A patch of protein surface that mixes exposed leucines and phenylalanines with acidic and basic side chains poses an awkward problem: a binder must cover the nonpolar parts without stranding a charge away from water. The patch here, mostly helical with a short stretch of loop, belonged to ribosomal-protein-serine acetyltransferase from Roseivivax lentus.

The target sequence was: MTSDETCIAAPFQPGDTLAYLDAVARSFPDLARTTAWAGSAFDAQPRLVWAQSRAGAWAAGSEFSFALKSRDGHAFLGVCGLGRIDWTHRCGNLSFWTATGQTRRGVATCGARAVISFGFTQLGLARIEILTAVDNIATCRVAEKLGATKEGVLAARLMISGKRRDAALYAMTAPPA

The starting design, a 67-residue minibinder, was: RAKLTPEIARVLKRWAANVRERILEEGEEEPVEFTITLPDADDPGRVQEFDVRFDPKTRELTLLRWR

Folding the sequences together gives this model.
């Protein structure tokens, strides 16, 4: 395995759905430990519904999801997106995951940089937050590589696999015009 | 009509294996049937349903039907 960390972040399309479901299935043990939605993901249908809803969420301005792919477009590497958007205050939340086996290739950092740029320049967000369990070291490292400021620890903020978890809050603010 | 392409079969097997692991973890001893929903081979906006049976005693996964 090489440390090829370049990727493409492209808006999630209906044609990405099968590759997405494959990646979720391959990655379930890791996802169950780190993500709230995966703790009960033994059924493909909630993930299929999520995938099919991406265009509608984008059109409504509620969530902006990107498929992360290898540069040649043939490998599905993960998802990165902006959600929980407060349009009054122009603040959003960045979330991402990479398929098992891709977590040390810089894919998350590469994809997150592109999505953060989209959030600041295309959506006009003033602030983007990353919220993750304090013991999710990989995600914390990505936030640090992105230059986000750790603003604190929020007690009992997340529920992952039936366990209440403290969360690290990282934030980035838009660069000056 | 539904088609079971090699790509869909691969993804189906992975999801079915995840369900198998849950069934084994829960200690079920009798065969269990379940449905896996995946996108259609030719139209990702459409869905196909696959009925699968897992027998904990034989450890076999069997595709019963799809539509």

All structures and binding outcomes here were computed, and none was measured. Each step mutated the template, meaning the best design up to that point.

The first step combined R14L and W15L in the binder's first helix, and the variant's affinity was estimated to be far lower than the template's. Binder Arg14 had formed a salt bridge with target Asp22, while Trp15 had hydrogen-bonded to the backbone of target Leu21 and lain against Val24, Ala25, Phe42, Asp43 and Ala44. Leucine can supply neither polar interaction, but the variant could not be placed reliably, and the two mutations could not be judged separately.

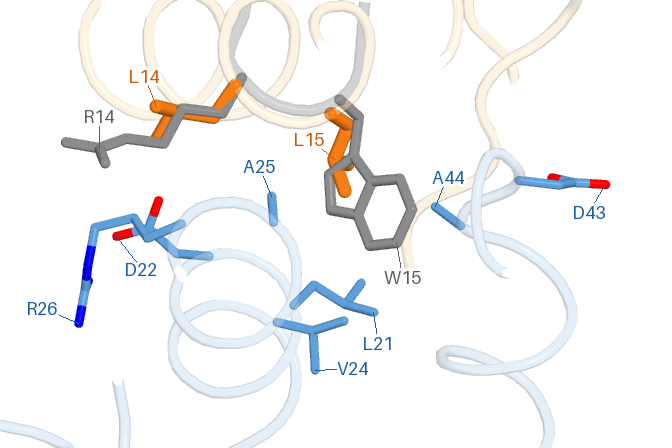
R14L and W15L on the template's pose, with old side chains gray, new ones orange, and target residues, including Leu21, Asp22 and Arg26, blue. Here and below, any dashes link polar atoms that lie close in one sampled model; only those that persist from model to model count as bonds in the text.

Per the model, binding after R14N and V19T moved sharply downward. Asparagine is neutral and probably too short to replace arginine beside target Asp22, and threonine put a hydroxyl where binder Val19 had met target Phe42. Either could have hurt, and no trustworthy complex emerged to distinguish them.

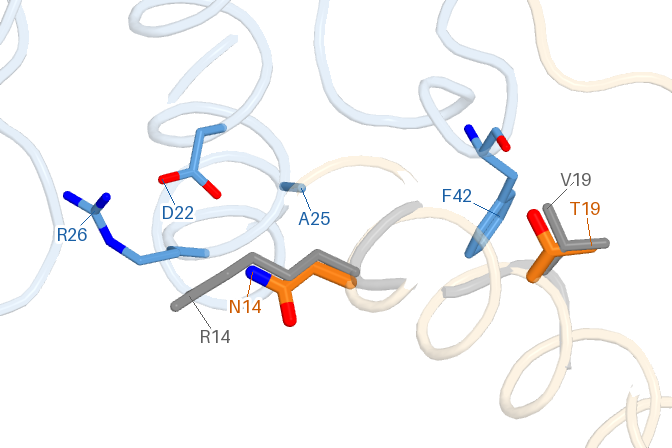
R14N and V19T on the template's pose, near target Asp22, Arg26 and Phe42.

R22Q amounted to a neutral change in predicted binding. Binder Arg22, further along the helix, had rested on target Phe42, whereas glutamine touched Ala41 and hydrogen-bonded to its backbone. Binder Asn18 also reached target Phe28, and binder Pro44 left target Gly15. The exchanges apparently balanced, and the mutation was not kept.

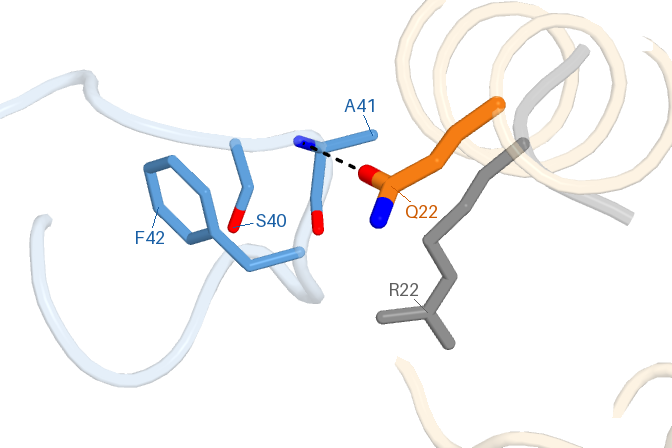
R22Q beside target Ser40, Ala41 and Phe42.

The L38I variant's computed affinity appeared far lower than the template's. Binder Leu38, in the first strand, had only grazed target Leu21, Ala44 and Leu48, so its contacts did not explain why the binding mode became uncertain. Branching closer to the backbone may have disturbed the binder's own packing.

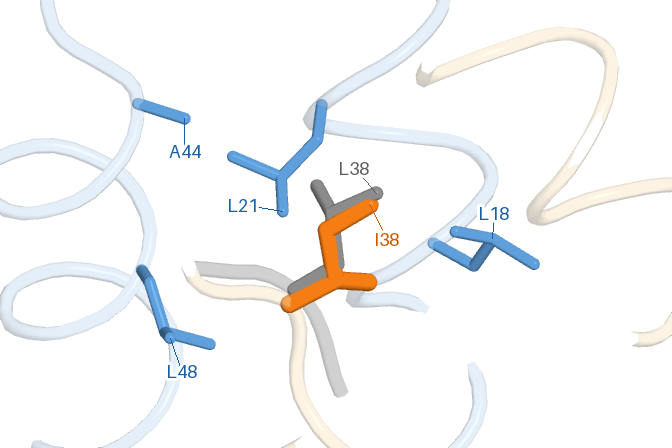
L38I on the template's pose, near target Leu21, Ala44 and Leu48.

Following W15H, the complex was predicted to be much less stable, and it had no dependable geometry. Histidine retains an aromatic ring and an NH donor, but its single ring probably could not span the distance from the target's Leu21 backbone to the Phe42 loop as the indole had.

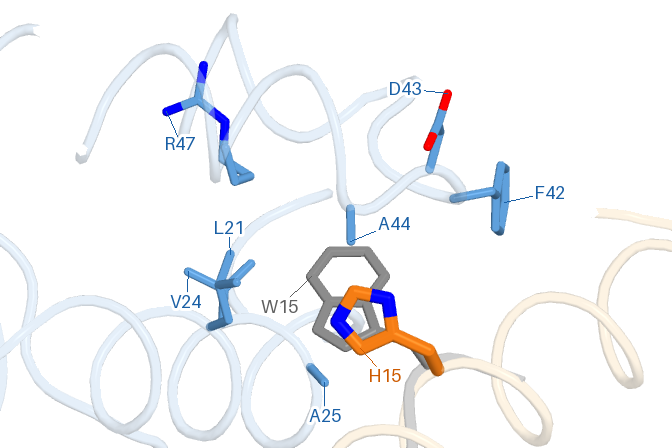
W15H on the template's pose, among target Leu21, Val24, Phe42 and Ala44.

Relative to the template, N18D was expected to bind far worse. Binder Asn18 had hydrogen-bonded to the backbone of target Ala25. Aspartate has nearly the same shape but exchanges the amide donor for a negative charge, a poor partner for a backbone carbonyl or for nearby target Phe28. That remained an inference, since the variant found no convincing position.

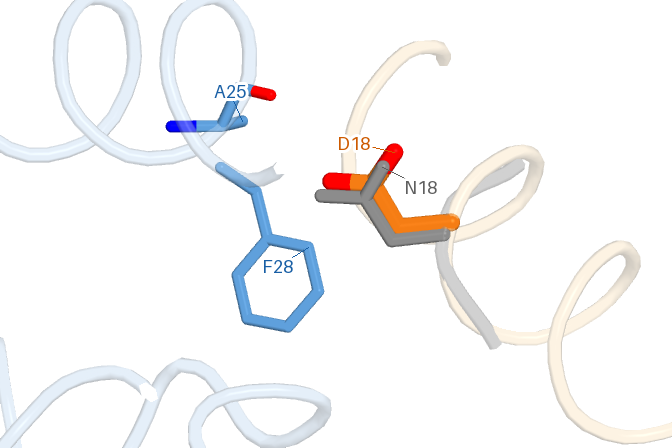
N18D on the template's pose, beside target Ala25 and Phe28.

With E7K and V11L together, affinity was estimated to be far below the template's. Binder Glu7 had merely brushed target Leu18, and lysine made no lasting contact. Binder Val11 had fitted against target Leu18, Leu21 and Asp22, but leucine kept only the last two. Although binder Arg14 and Trp15 gained neighbours, Thr37, Pro39 and Pro44 lost target Leu48, Thr17 and Pro14, respectively. Extra bulk at position 11 may have tilted the binder, though the charge reversal could also have contributed.

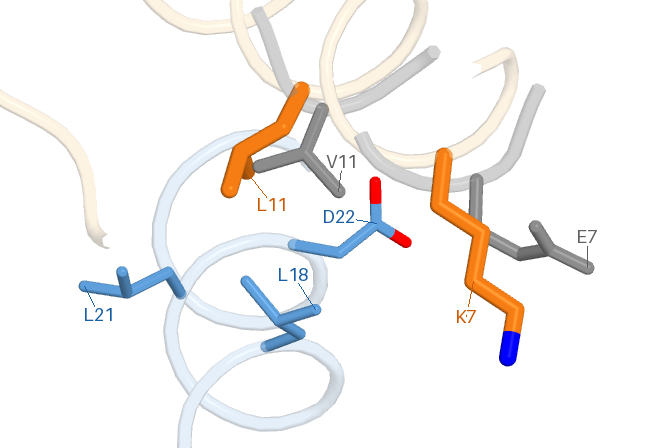
E7K and V11L with target Leu18, Leu21 and Asp22.

After E7D and T37S, modelled binding moved upward, and this variant became the template. Binder Asp7 still only skimmed target Leu18. On the first strand, Thr37 had leaned on target Leu48, whereas serine met Gln45 and hydrogen-bonded to it. Binder Arg10 also gained a salt bridge with target Asp22. The new polar interactions plausibly explained the gain, but neither mutation could be credited alone.

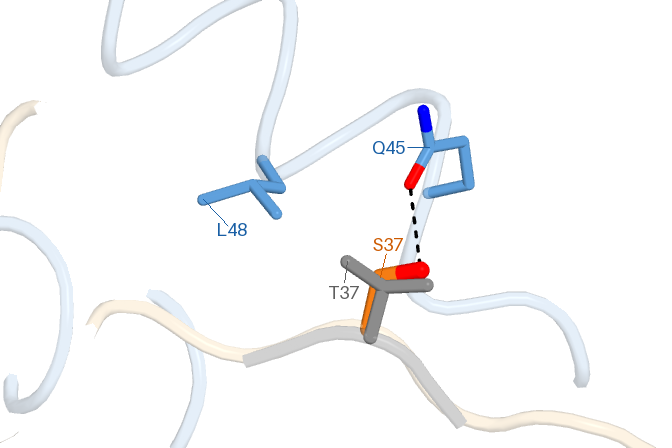
T37S beside target Gln45 and Leu48.

W15K was a large predicted setback against the new template, leaving no well-defined complex. Binder Trp15 had covered the target from Leu21, Val24 and Ala25 across to Ala41 through Ala44. Lysine can donate a hydrogen bond, but it lacks a broad, flat face, and burying its charge there would presumably be costly.

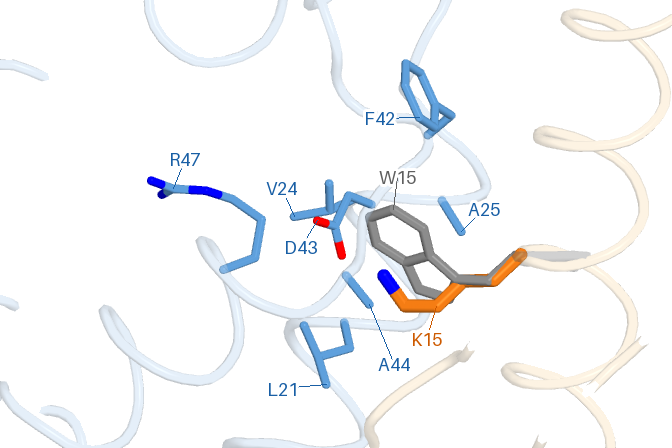
W15K on the template's pose, among target Leu21, Ala25, Phe42 and Asp43.

For V19R, computed affinity seemed far lower than the template's. Binder Val19 had offered a compact nonpolar surface to target Phe42. The variant's placement was unresolved, but a long, charged side chain may have crowded that ring or the adjacent turn of the binder helix.

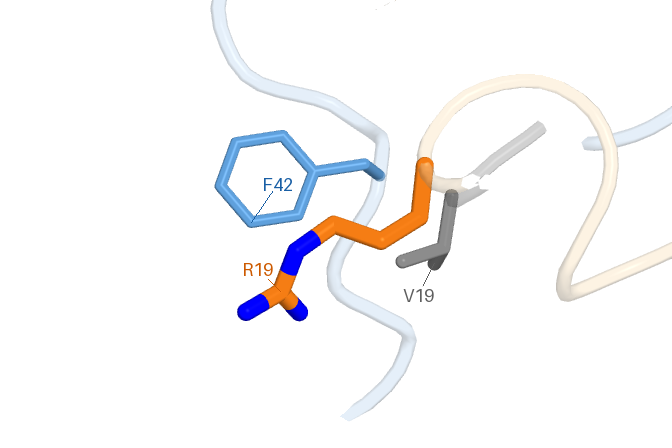
V19R on the template's pose, next to target Phe42.

Following D7T and L38Y, the modelled complex was much less stable, with no settled arrangement. Binder Asp7 had made only glancing contact with target Leu18, as had binder Leu38 with target Leu21 and Leu48, so the interface offered little explanation. Together with L38I, the result suggested that position 38 needed leucine's shape, although D7T was not tested separately.

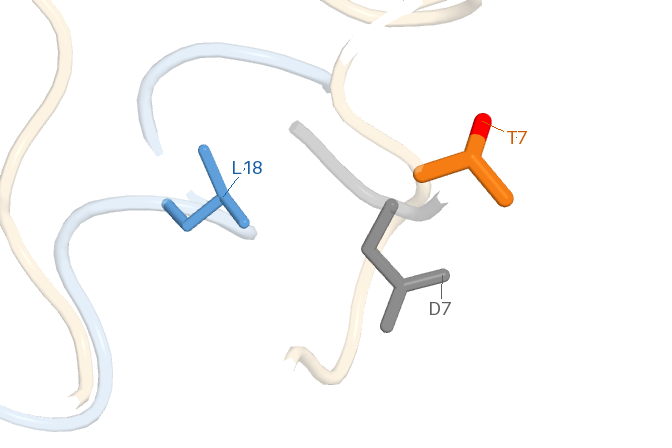
D7T on the template's pose, near target Leu18.

R10W was predicted to bind far worse than the template. It removed the binder's recently gained salt bridge from Arg10 to target Asp22 and put a bulky neutral ring in its place. No reliable complex resulted, and the likeliest reading was that this position suited a positive charge better than added nonpolar surface.

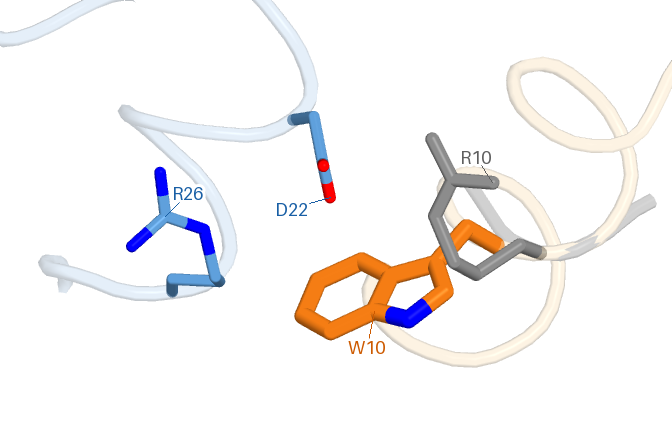
R10W on the template's pose, near target Asp22 and Arg26.

The affinity of the variant carrying V11M and P44L was estimated to be much lower than the template's. Methionine kept the partners of binder Val11. In the binder's loop, Leu44 preserved a backbone hydrogen bond to target Gln52 but traded proline's contacts with Pro14 and Gly15 for Leu18. Among other shifts, binder Ile8 lost target Leu18, and binder Pro39 moved from target Thr17 to Leu21. A loop freed from proline's constraint, a longer side chain at position 11, or both may have spoiled the fit.

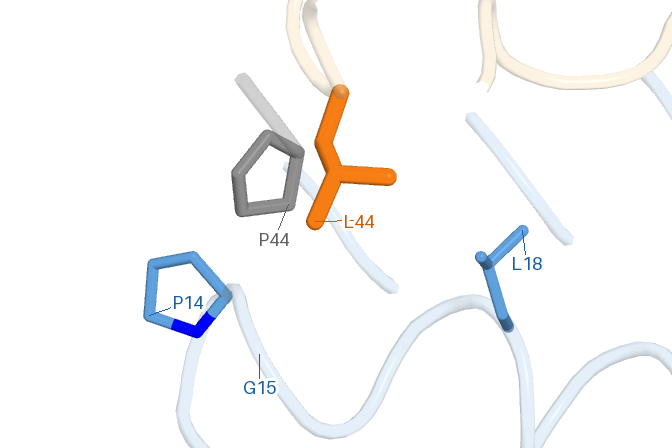
P44L with target Pro14, Gly15 and Leu18.

Per the model, N18L moved binding upward, and it was carried into the template. The binder gave up its hydrogen bond to the target's Ala25 backbone, and leucine instead nestled among Ala25, Phe28 and Phe42, while binder Trp15 lost target Ala41. Covering a methyl group and two aromatic rings was apparently worth more than the hydrogen bond. A nonpolar preference here also fitted the poor result with aspartate.

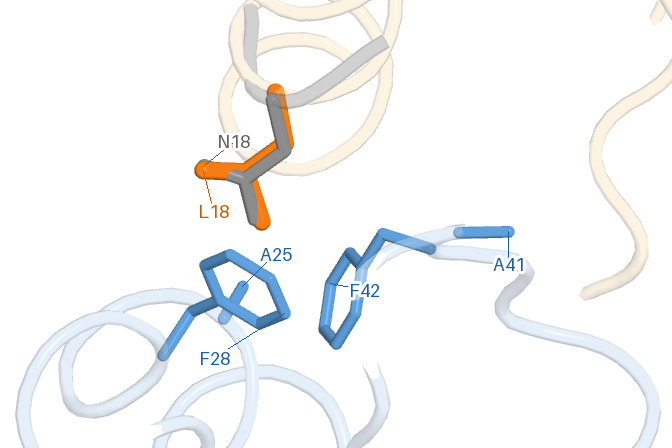
N18L among target Ala25, Phe28, Ala41 and Phe42.

W15F with V19R came out as a large setback in the calculations. Binder Phe15 still touched target Leu21, Ala25, Phe42 and Ala44, but lost Val24, Asp43 and the backbone hydrogen bond. Binder Val19 had by now only grazed target Phe42, and arginine found no steady partner. Binder Val11, Leu18 and Pro44 also lost their holds on target Leu21, Phe28 and Gln52, respectively. Either mutation could have caused this loosening.

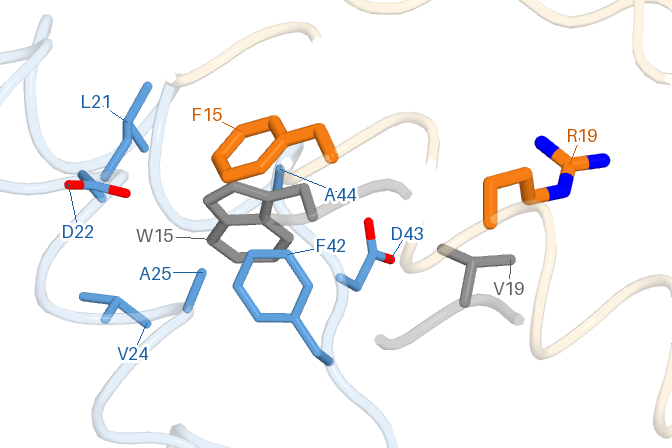
W15F and V19R with target Leu21, Val24, Ala25 and Phe42.

With W15F and V47T, predicted affinity appeared far lower than the template's. On the binder's second strand, threonine kept valine's contact with target Leu48 and added a hydrogen bond to Gln52, as did the backbone of binder Arg46. These additions evidently did not offset the losses: Phe15 had the same reduced footprint, binder Arg10 lost its salt bridge, and binder Val11 and Leu18 again parted from target Leu21 and Phe28.

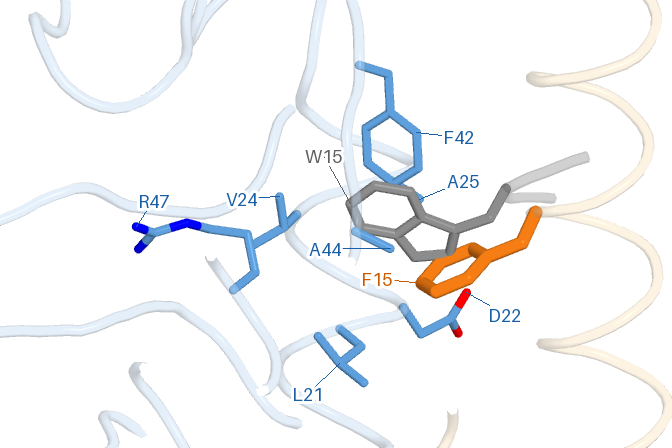
W15F in the double mutant, near target Leu21, Asp22, Ala25 and Phe42.

Following W15F alone, the complex was computed to be much less stable. The hydrogen bond to target Leu21 and the contacts with Val24 and Asp43 disappeared, and binder Leu18 again lost target Phe28. This mutation was therefore sufficient for a large loss. Since histidine, with a donor but a small ring, had also fared badly, the site probably required both the indole's breadth and its well-placed NH.

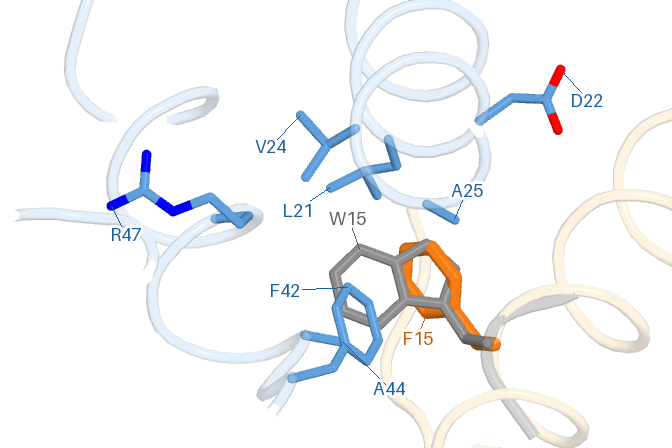
W15F among target Leu21, Val24, Ala25, Phe42 and Ala44.

The best design carried E7D, T37S and N18L, and was predicted to bind better than the start, with a confidently modelled interface: RAKLTPDIARVLKRWAALVRERILEEGEEEPVEFTISLPDADDPGRVQEFDVRFDPKTRELTLLRWR

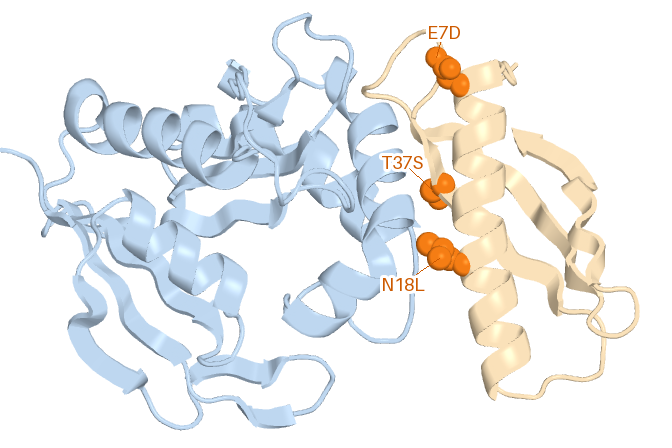
The final complex, with the target pale blue, the binder pale orange, and side chains that differ from the start as orange spheres.

For this target, the predictions favored a binder helix centred on Trp15, hydrogen-bonded to the target's Leu21 backbone and reaching across to the Phe42 loop. Beside it they favored leucine at binder position 18, against target Ala25, Phe28 and Phe42, and the aliphatic Ile8 and Val11 over target Leu18, with Val11 also covering Leu21. Binder Arg10 and Arg14 supplied positive charge for target Asp22. Beyond the helix, binder Pro39 covered target Thr17, Leu18 and Leu48, Pro44 met target Pro14 and Gly15, Val47 met target Leu48, and the binder backbone at positions 44 and 45 hydrogen-bonded to target Gln52. Asp7 and Ser37 were favored as a pair, although neither was among the final design's main contacts.

The predictions argued against replacing binder Trp15 even with a smaller aromatic, putting aspartate at position 18 or arginine at 19, trading Arg10 for a bulky neutral ring, or altering Leu38 despite its slight contact. Less certainly, because the evidence came from paired mutations, they also favored keeping position 11 small and leaving Arg14 and Pro44 in place.